Biochemist: The site on our target, an HTH LytTR-type domain-containing protein, mixes exposed strand backbone, aromatic rings and charged side chains. How can a minibinder cover the greasy parts while satisfying the polar ones?

The target sequence is: MEMKEENFINIEYEDKRFSINSKEVLYIEKQEYEVKIYTENGNYEVGENAPCIRKLMKEENFFKCSNSYIVNLDKCEFYLSNNCIFVNNNFIRILGSERKKKLKKKLEKLYDYED

The starting binder is: QRPFRLHFGGREARNPEYRRQLEELFDLAARSGRISEEEFVRRLREIYARYVSPVTEDAARQFFRLALAQ

In silico complex, binder last:
């Protein structure tokens, strides 16, 4: 574990406030009326426009795979040739050619990935 | 082009044996007729349980189907 800086997000759920280390976030699922944040130590539901999502997206390792999914690339295995990411027993598809190109560039930058 | 590429999160990078076993297993599946679905599922679940965390039978079957779609 590196002790340089821990990044926390603040979540309001059922009128209570929680502080979650962003390193524990696995992925985020947006459904019609709710946004679910899946973490190593529990799952949370937040409002559709929760500001914590925007804060997470400022971190380089978070990637929007589609309108429905944001994934923490540090917690995933990748199947780029199949346009899928595996995280927490779930396969998440990357939708759209532009997002696939952005993912490849981000993997090259962050993880020294070679195609 | 290769059928797929795996990128491993930071924790899995510490274990090259996990990477080797998983890549070998997916390579076997990608070449049709080299491994049955049931054997792939069994080996995938053993690898994950040993080196990462348990995966469901359904997830392992989806891995197999993705490997075959190459």
């Amino acid at each position: 574990m590196e002790m340089k800086e821990e990044n926390f997000i603040n979540i309001e759920y059922e009128d209570k406030r929680f502080s979650i280390n962003s390193k524990e976030v696995l992925y985020i699922e947006k459904q019609e009326y709710e946004v679910k944040i899946y973490t190593e130590n529990g799952n949370y539901e937040v409002g559709e426009n929760a500001p914590c999502i925007r804060k997470l997206m400022k971190e380089e390792n978070f990637f929007k795979c589609s309108n429905s999914y944001i994934v923490n690339l540090d917690k995933c295995e990748f199947y780029l040739s199949n346009n899928c990411i595996f995280v927490n027993n779930n396969f998440i598809r990357i939708l759209g050619s532009e997002r696939k190109k952005k993912l490849k560039k981000k993997l090259e930058k962050l993880y020294d990935y070679e195609d | 082009q290769r059928p797929f590429r795996l990128h491993f999160g930071g924790r899995e990078a510490r274990n090259p044996e996990y990477r080797r076993q998983l890549e070998e297993l997916f390579d076997l599946a990608a070449r049709s007729g080299r491994i049955s679905e049931e054997e792939f599922v069994r080996r995938l679940r053993e690898i994950y349980a040993r080196y990462v965390s348990p995966v469901t039978e359904d997830a392992a079957r989806q891995f197999f189907r993705l490997a075959l779609a190459q």

Structural biologist: Every structure and outcome here is computed, with no binding measured. Initially, the binder's strand pairs with target Cys76 and Phe78, while its third helix covers target Phe86 and Phe91. Each mutant is compared with the parent sequence, the best design up to that point.

Biochemist: Binder loop residue Thr56 makes a backbone hydrogen bond to target Asn89, while Ala67 in the third helix has no steady contact. What does Thr56Ile with Ala67Lys do to affinity?

Structural biologist: It lowers predicted affinity. No reliable pose emerges, so contacts cannot tell us which substitution is responsible.

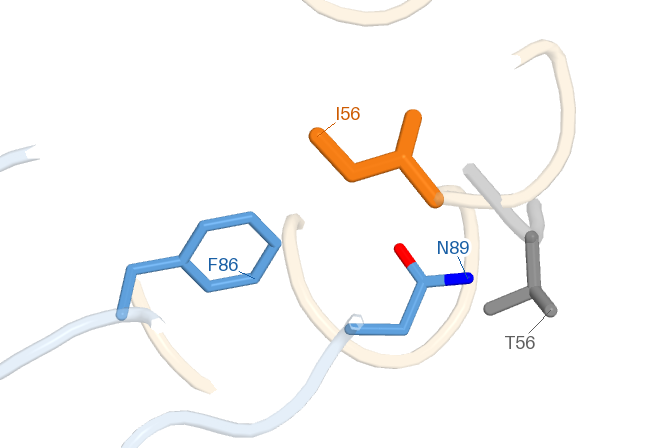
Thr56Ile is shown near target Phe86 and Asn89, with the old side chain gray, the new one orange and target residues blue. Throughout, dashed lines are the polar contacts of just the one model drawn; the text follows the consensus of the predictions, so the two can differ.

Biochemist: Binder loop residue Arg5 touches target Asp115. His7, on the strand, pairs with target Phe78 and rests against it and Tyr111. Would Arg5Glu with His7Tyr be a step backward?

Structural biologist: No, a predicted step forward, and both enter the parent sequence. Glu5 forms a salt bridge with target Lys104 and backbone hydrogen bonds with Leu80 and Ser81. Tyr7 keeps the pairing, contacts target Phe78, Leu80, Lys104, Leu107 and Tyr113, and hydrogen-bonds to Glu108. Charge matching, longer pairing and fuller packing may all contribute.

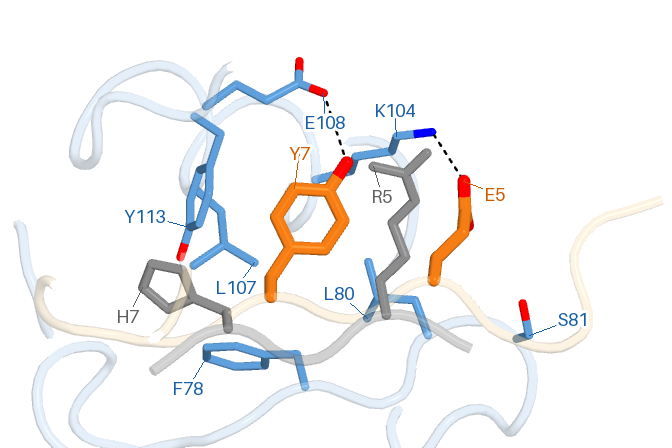
His7Tyr and Arg5Glu are shown with target Phe78, Leu80, Ser81, Lys104, Leu107, Glu108 and Tyr113.

Biochemist: Binder loop residue Phe4 grazes target Tyr79, Ser81 and Asn82. Does Phe4Ile push affinity up or down?

Structural biologist: Neither, in the prediction, so Phe4 stays. Isoleucine brushes the same residues, suggesting the ring adds little.

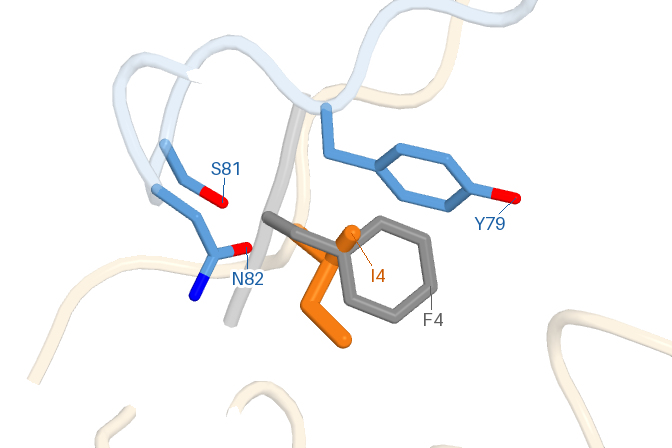
Phe4Ile is shown with target Tyr79, Ser81 and Asn82.

Biochemist: Binder loop residue Pro3 skims target Ser81, and Leu66 in the third helix lies against target Asn82 and Phe91. How does Pro3Arg with Leu66Thr rank against the parent sequence?

Structural biologist: Below it in predicted binding. Arg3 gains a backbone hydrogen bond to target Ser81, but Thr66 only grazes target Cys84 and Arg93. Lost hydrophobic packing is a plausible cause, though the substitutions aren't separated.

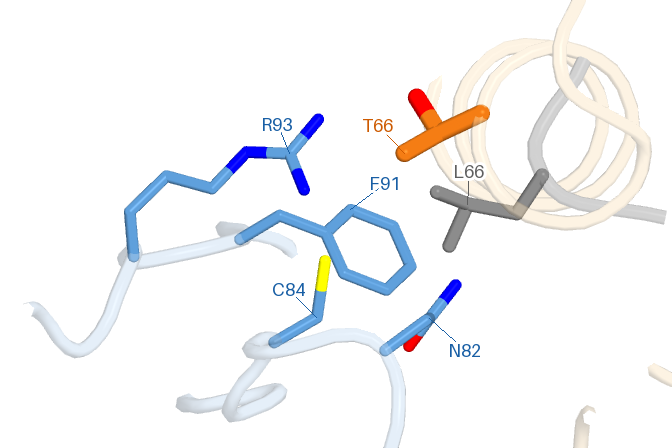
Leu66Thr is shown with target Asn82, Cys84, Phe91 and Arg93.

Biochemist: Tyr48, in the binder's second helix, hydrogen-bonds to target Glu77 and Tyr79 and leans on Glu77 and Phe86. What does Tyr48Phe do to affinity?

Structural biologist: Computed affinity falls. Phe48 contacts target Phe78 and Phe86, the pose shifts, and binder Glu5 loses its backbone bonds. The missing hydroxyl probably helps hold the binder in place.

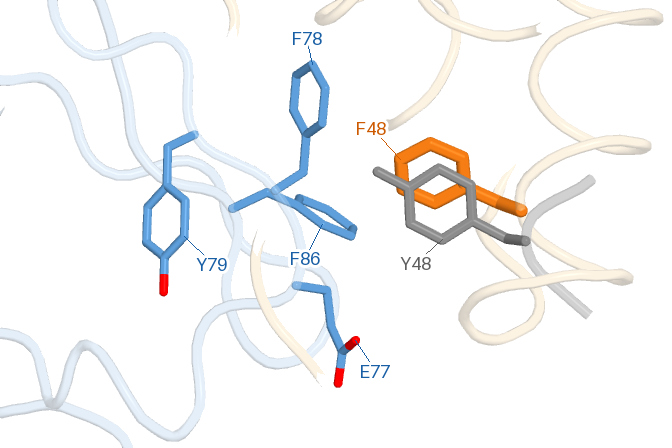
Tyr48Phe is shown with target Glu77, Phe78, Tyr79 and Phe86.

Biochemist: Phe63, in the binder's third helix, nestles among target Tyr79, Phe86 and Phe91. Would Phe63Tyr be a step backward when combined with Tyr48Glu, at that same hydrogen-bonding position?

Structural biologist: Yes, predicted binding worsens greatly, with no trustworthy pose. Glu48 might repel target Glu77, and burying the Tyr63 hydroxyl could be costly, but neither effect is isolated.

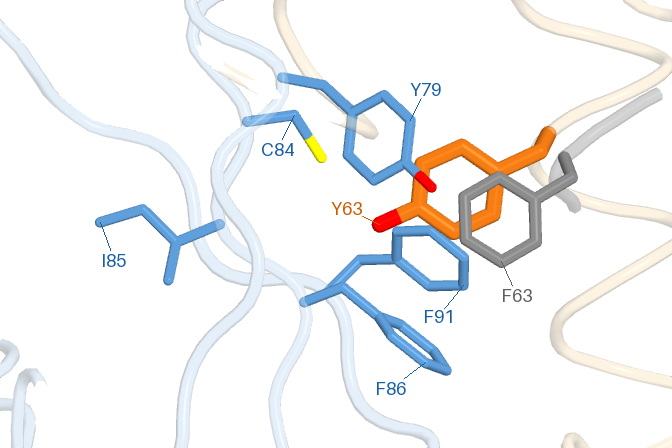
Phe63Tyr is laid onto the earlier design's pose beside target Tyr79, Cys84, Ile85, Phe86 and Phe91.

Biochemist: Phe26, in the binder's first helix, touches target Tyr79. In your view, does Phe26Ala move affinity up or down?

Structural biologist: Far down, by prediction, and the complex has no dependable pose. Removing the ring probably leaves a cavity, which may also unsettle the binder's fold.

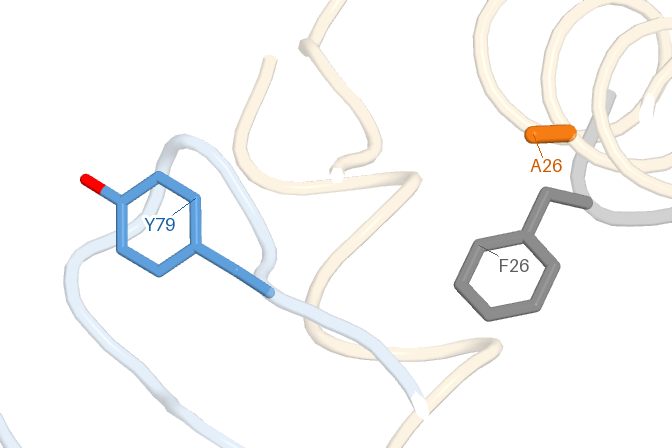
Phe26Ala is shown with target Tyr79.

Biochemist: Leu6, on the binder's strand, also meets target Tyr79. Where does Leu6Phe rank?

Structural biologist: About level with the parent sequence in modelled binding, so Leu6 stays. Phenylalanine keeps that contact, apparently gaining nothing from its ring.

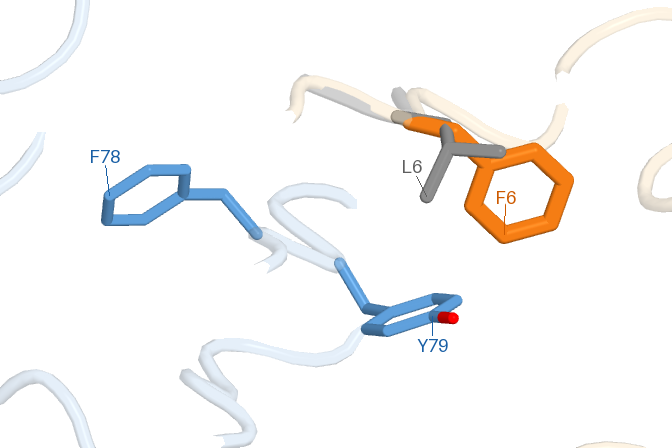
Leu6Phe is shown with target Phe78 and Tyr79.

Biochemist: Back to binder Tyr48, with its bonds to target Glu77 and Tyr79 and its contact with Phe86. What does Tyr48Arg do to affinity?

Structural biologist: It raises predicted affinity greatly and joins the parent sequence. Arg48 forms a salt bridge with target Glu77. This position seems to need a partner for that carboxylate: phenylalanine and glutamate supply none, tyrosine donates a hydrogen bond, and arginine adds opposite charge.

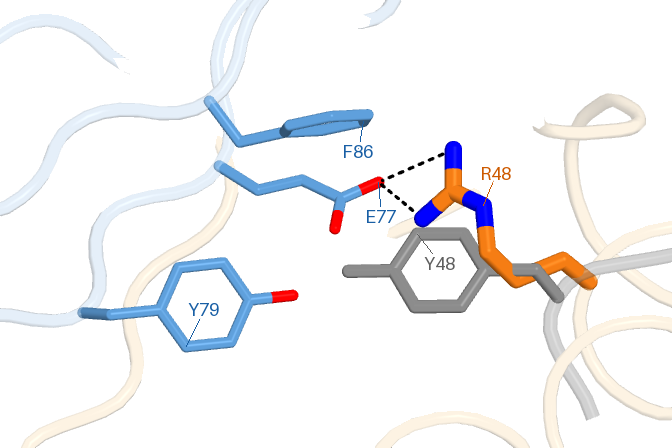
Tyr48Arg is shown with target Glu77, Tyr79 and Phe86.

Biochemist: Binder loop residue Val55 touches target Phe86, one of the rings around binder Phe63. Would Val55Ile with Phe63Lys be a step backward?

Structural biologist: No, predicted binding roughly stands still, and neither is kept. Both retain their packing, while Lys63 adds a salt bridge to target Glu77 and a hydrogen bond to Tyr79. The cost of stripping water from lysine may offset those gains.

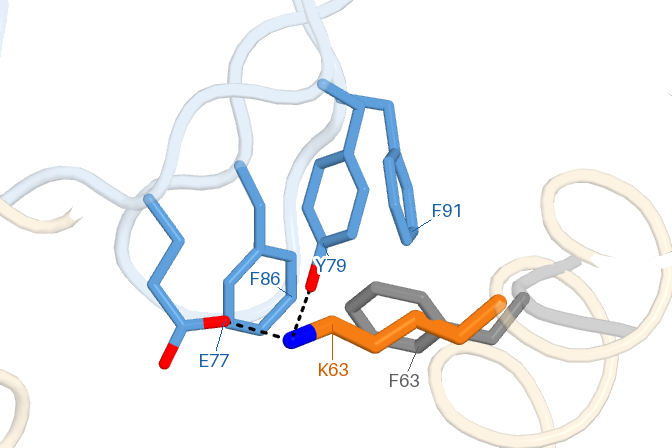
Phe63Lys is shown with target Glu77, Tyr79, Phe86 and Phe91.

Biochemist: Binder Leu66 contacts target Asn82 and Phe91, with a backbone hydrogen bond to Asn82. Which way does Leu66Ile push affinity?

Structural biologist: Down, as modelled. Ile66 touches both residues and target Cys84 but loses the hydrogen bond. Like threonine, isoleucine branches next to the backbone, which may suit this helical position poorly.

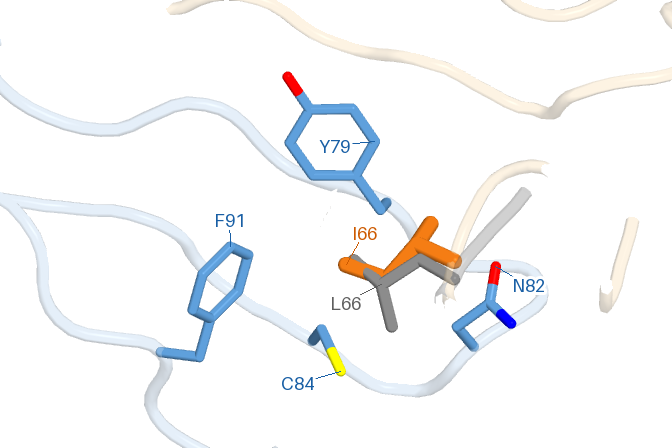
Leu66Ile is shown with target Tyr79, Asn82, Cys84 and Phe91.

Biochemist: In the current parent sequence, Phe4 makes a backbone hydrogen bond to target Ser81. How does Phe4Ile rank in this setting?

Structural biologist: Above the parent sequence in predicted binding, so it is carried forward. Ile4 only brushes target Tyr79, Ser81 and Asn82, which doesn't explain the gain. The effect may be indirect: binder Arg48 gains a hydrogen bond to target Tyr79, although binder Gln70 loses one to target Asn82.

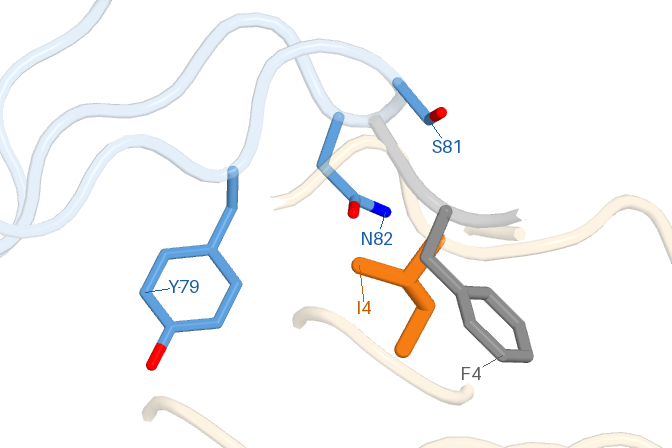
Phe4Ile is shown beside target Tyr79, Ser81 and Asn82.

Biochemist: Binder strand residue Phe8 lies against target Glu77 and makes a backbone hydrogen bond to Tyr113, while binder Phe63 remains in its aromatic cluster. What does Phe8Trp with Phe63Trp do?

Structural biologist: It sharply lowers expected affinity. Trp8 makes only glancing contacts, while Trp63 retains the cluster and reaches target Glu77. Binder Glu5 loses its pairing with target Leu80, so extra bulk at either position may be displacing the strand.

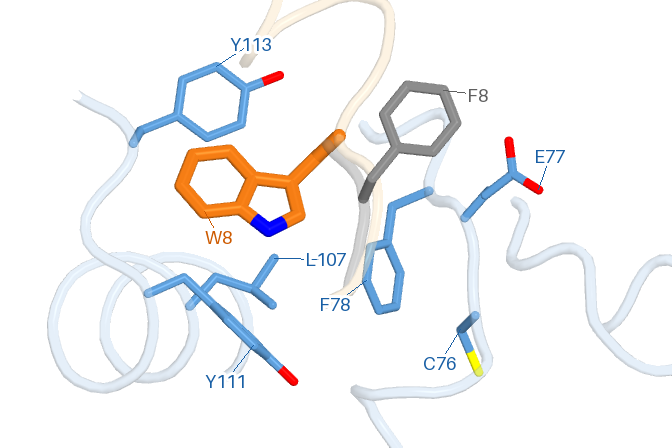
Phe8Trp is shown with target Cys76, Glu77, Phe78, Leu107, Tyr111 and Tyr113.

Biochemist: Binder Leu6 still rests on target Tyr79. Would Leu6Met be a step backward?

Structural biologist: No, computed binding is about unchanged, and leucine stays. Met6 keeps the contact while hydrogen bonds elsewhere come and go. The position seems to tolerate several hydrophobic shapes.

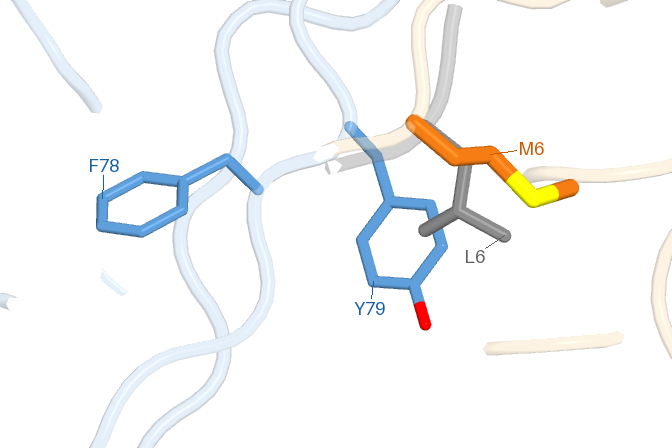
Leu6Met is shown with target Phe78 and Tyr79.

Biochemist: Glu23, in the binder's first helix, has no steady target contact, and Leu66 now touches target Asn82, Cys84 and Phe91. Does Glu23Arg with Leu66Ile send affinity up or down?

Structural biologist: Steeply down, in the prediction. Arg23 finds no lasting partner and Ile66 keeps the same neighbours, but hydrogen bonds from binder Pro3 to target Ser81 and binder Arg48 to target Tyr79 disappear. Leu66Ile may contribute, given its result alone, though the contacts don't readily explain so large a drop.

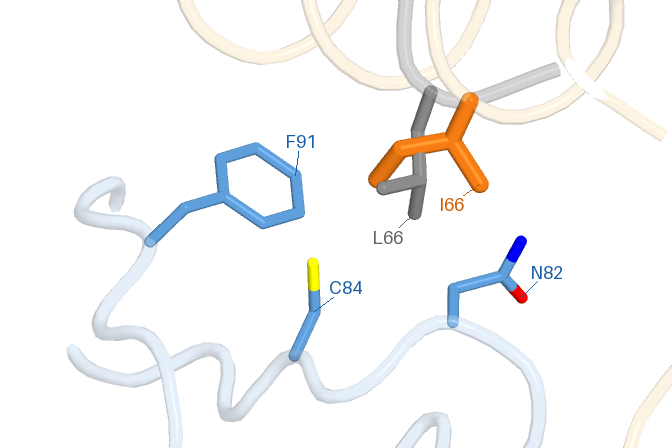
Leu66Ile is shown with target Asn82, Cys84 and Phe91.

Biochemist: Ala59, in the binder's third helix, sits against target Phe86 and Asn89. How should Ala59Ile be ranked?

Structural biologist: Below the parent sequence in predicted binding. Ile59 keeps target Phe86, but both it and binder Thr56 lose target Asn89. The larger side chain probably pries that loop away.

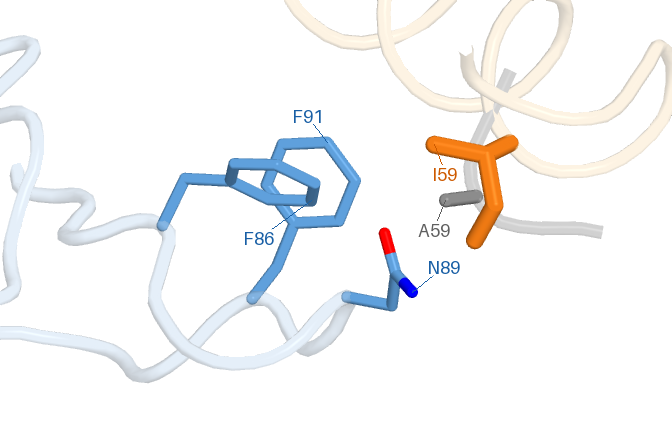
Ala59Ile is shown with target Phe86, Asn89 and Phe91.

Biochemist: Which design is best overall?

Structural biologist: The one carrying Phe4Ile, Arg5Glu, His7Tyr and Tyr48Arg. It has a confidently modelled interface and is predicted to bind far better than the start.

Its sequence is: QRPIELYFGGREARNPEYRRQLEELFDLAARSGRISEEEFVRRLREIRARYVSPVTEDAARQFFRLALAQ

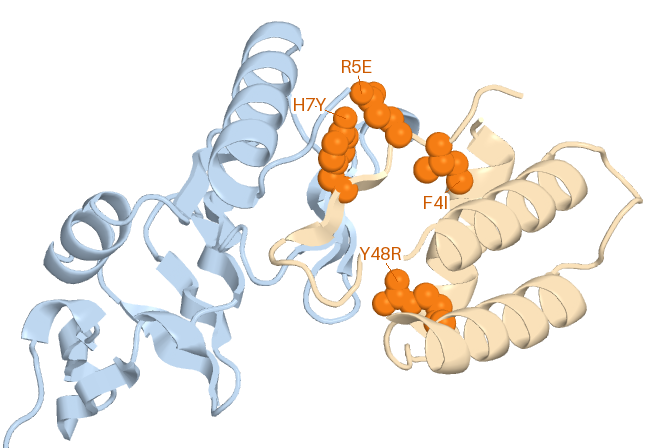
The whole final complex is shown with the target pale blue, the binder pale orange and side chains that differ from the start as orange spheres.

Biochemist: So what does this target want from a binder?

Structural biologist: The predictions favor backbone pairing with target Cys76, Phe78 and Leu80. Along that stretch, binder Glu5 and Tyr7 are favored as a pair, the acid meeting target Lys104 and the ring covering a largely hydrophobic patch. The clearest single preference is a positive hydrogen-bond donor, Arg48, facing target Glu77.

They also favor hydrophobic cover for target Tyr79, Phe86 and Phe91: on the binder, a large ring at 26, a small residue at 59 and leucine at 66. Phenylalanine serves at 63, where lysine is tolerated alongside Val55Ile. Position 6 is permissive, and isoleucine's benefit at 4 depends on context. They argue against losing the donor at 48, shrinking 26, enlarging 59, branching near the backbone at 66, or placing tryptophans at 8 and 63 together.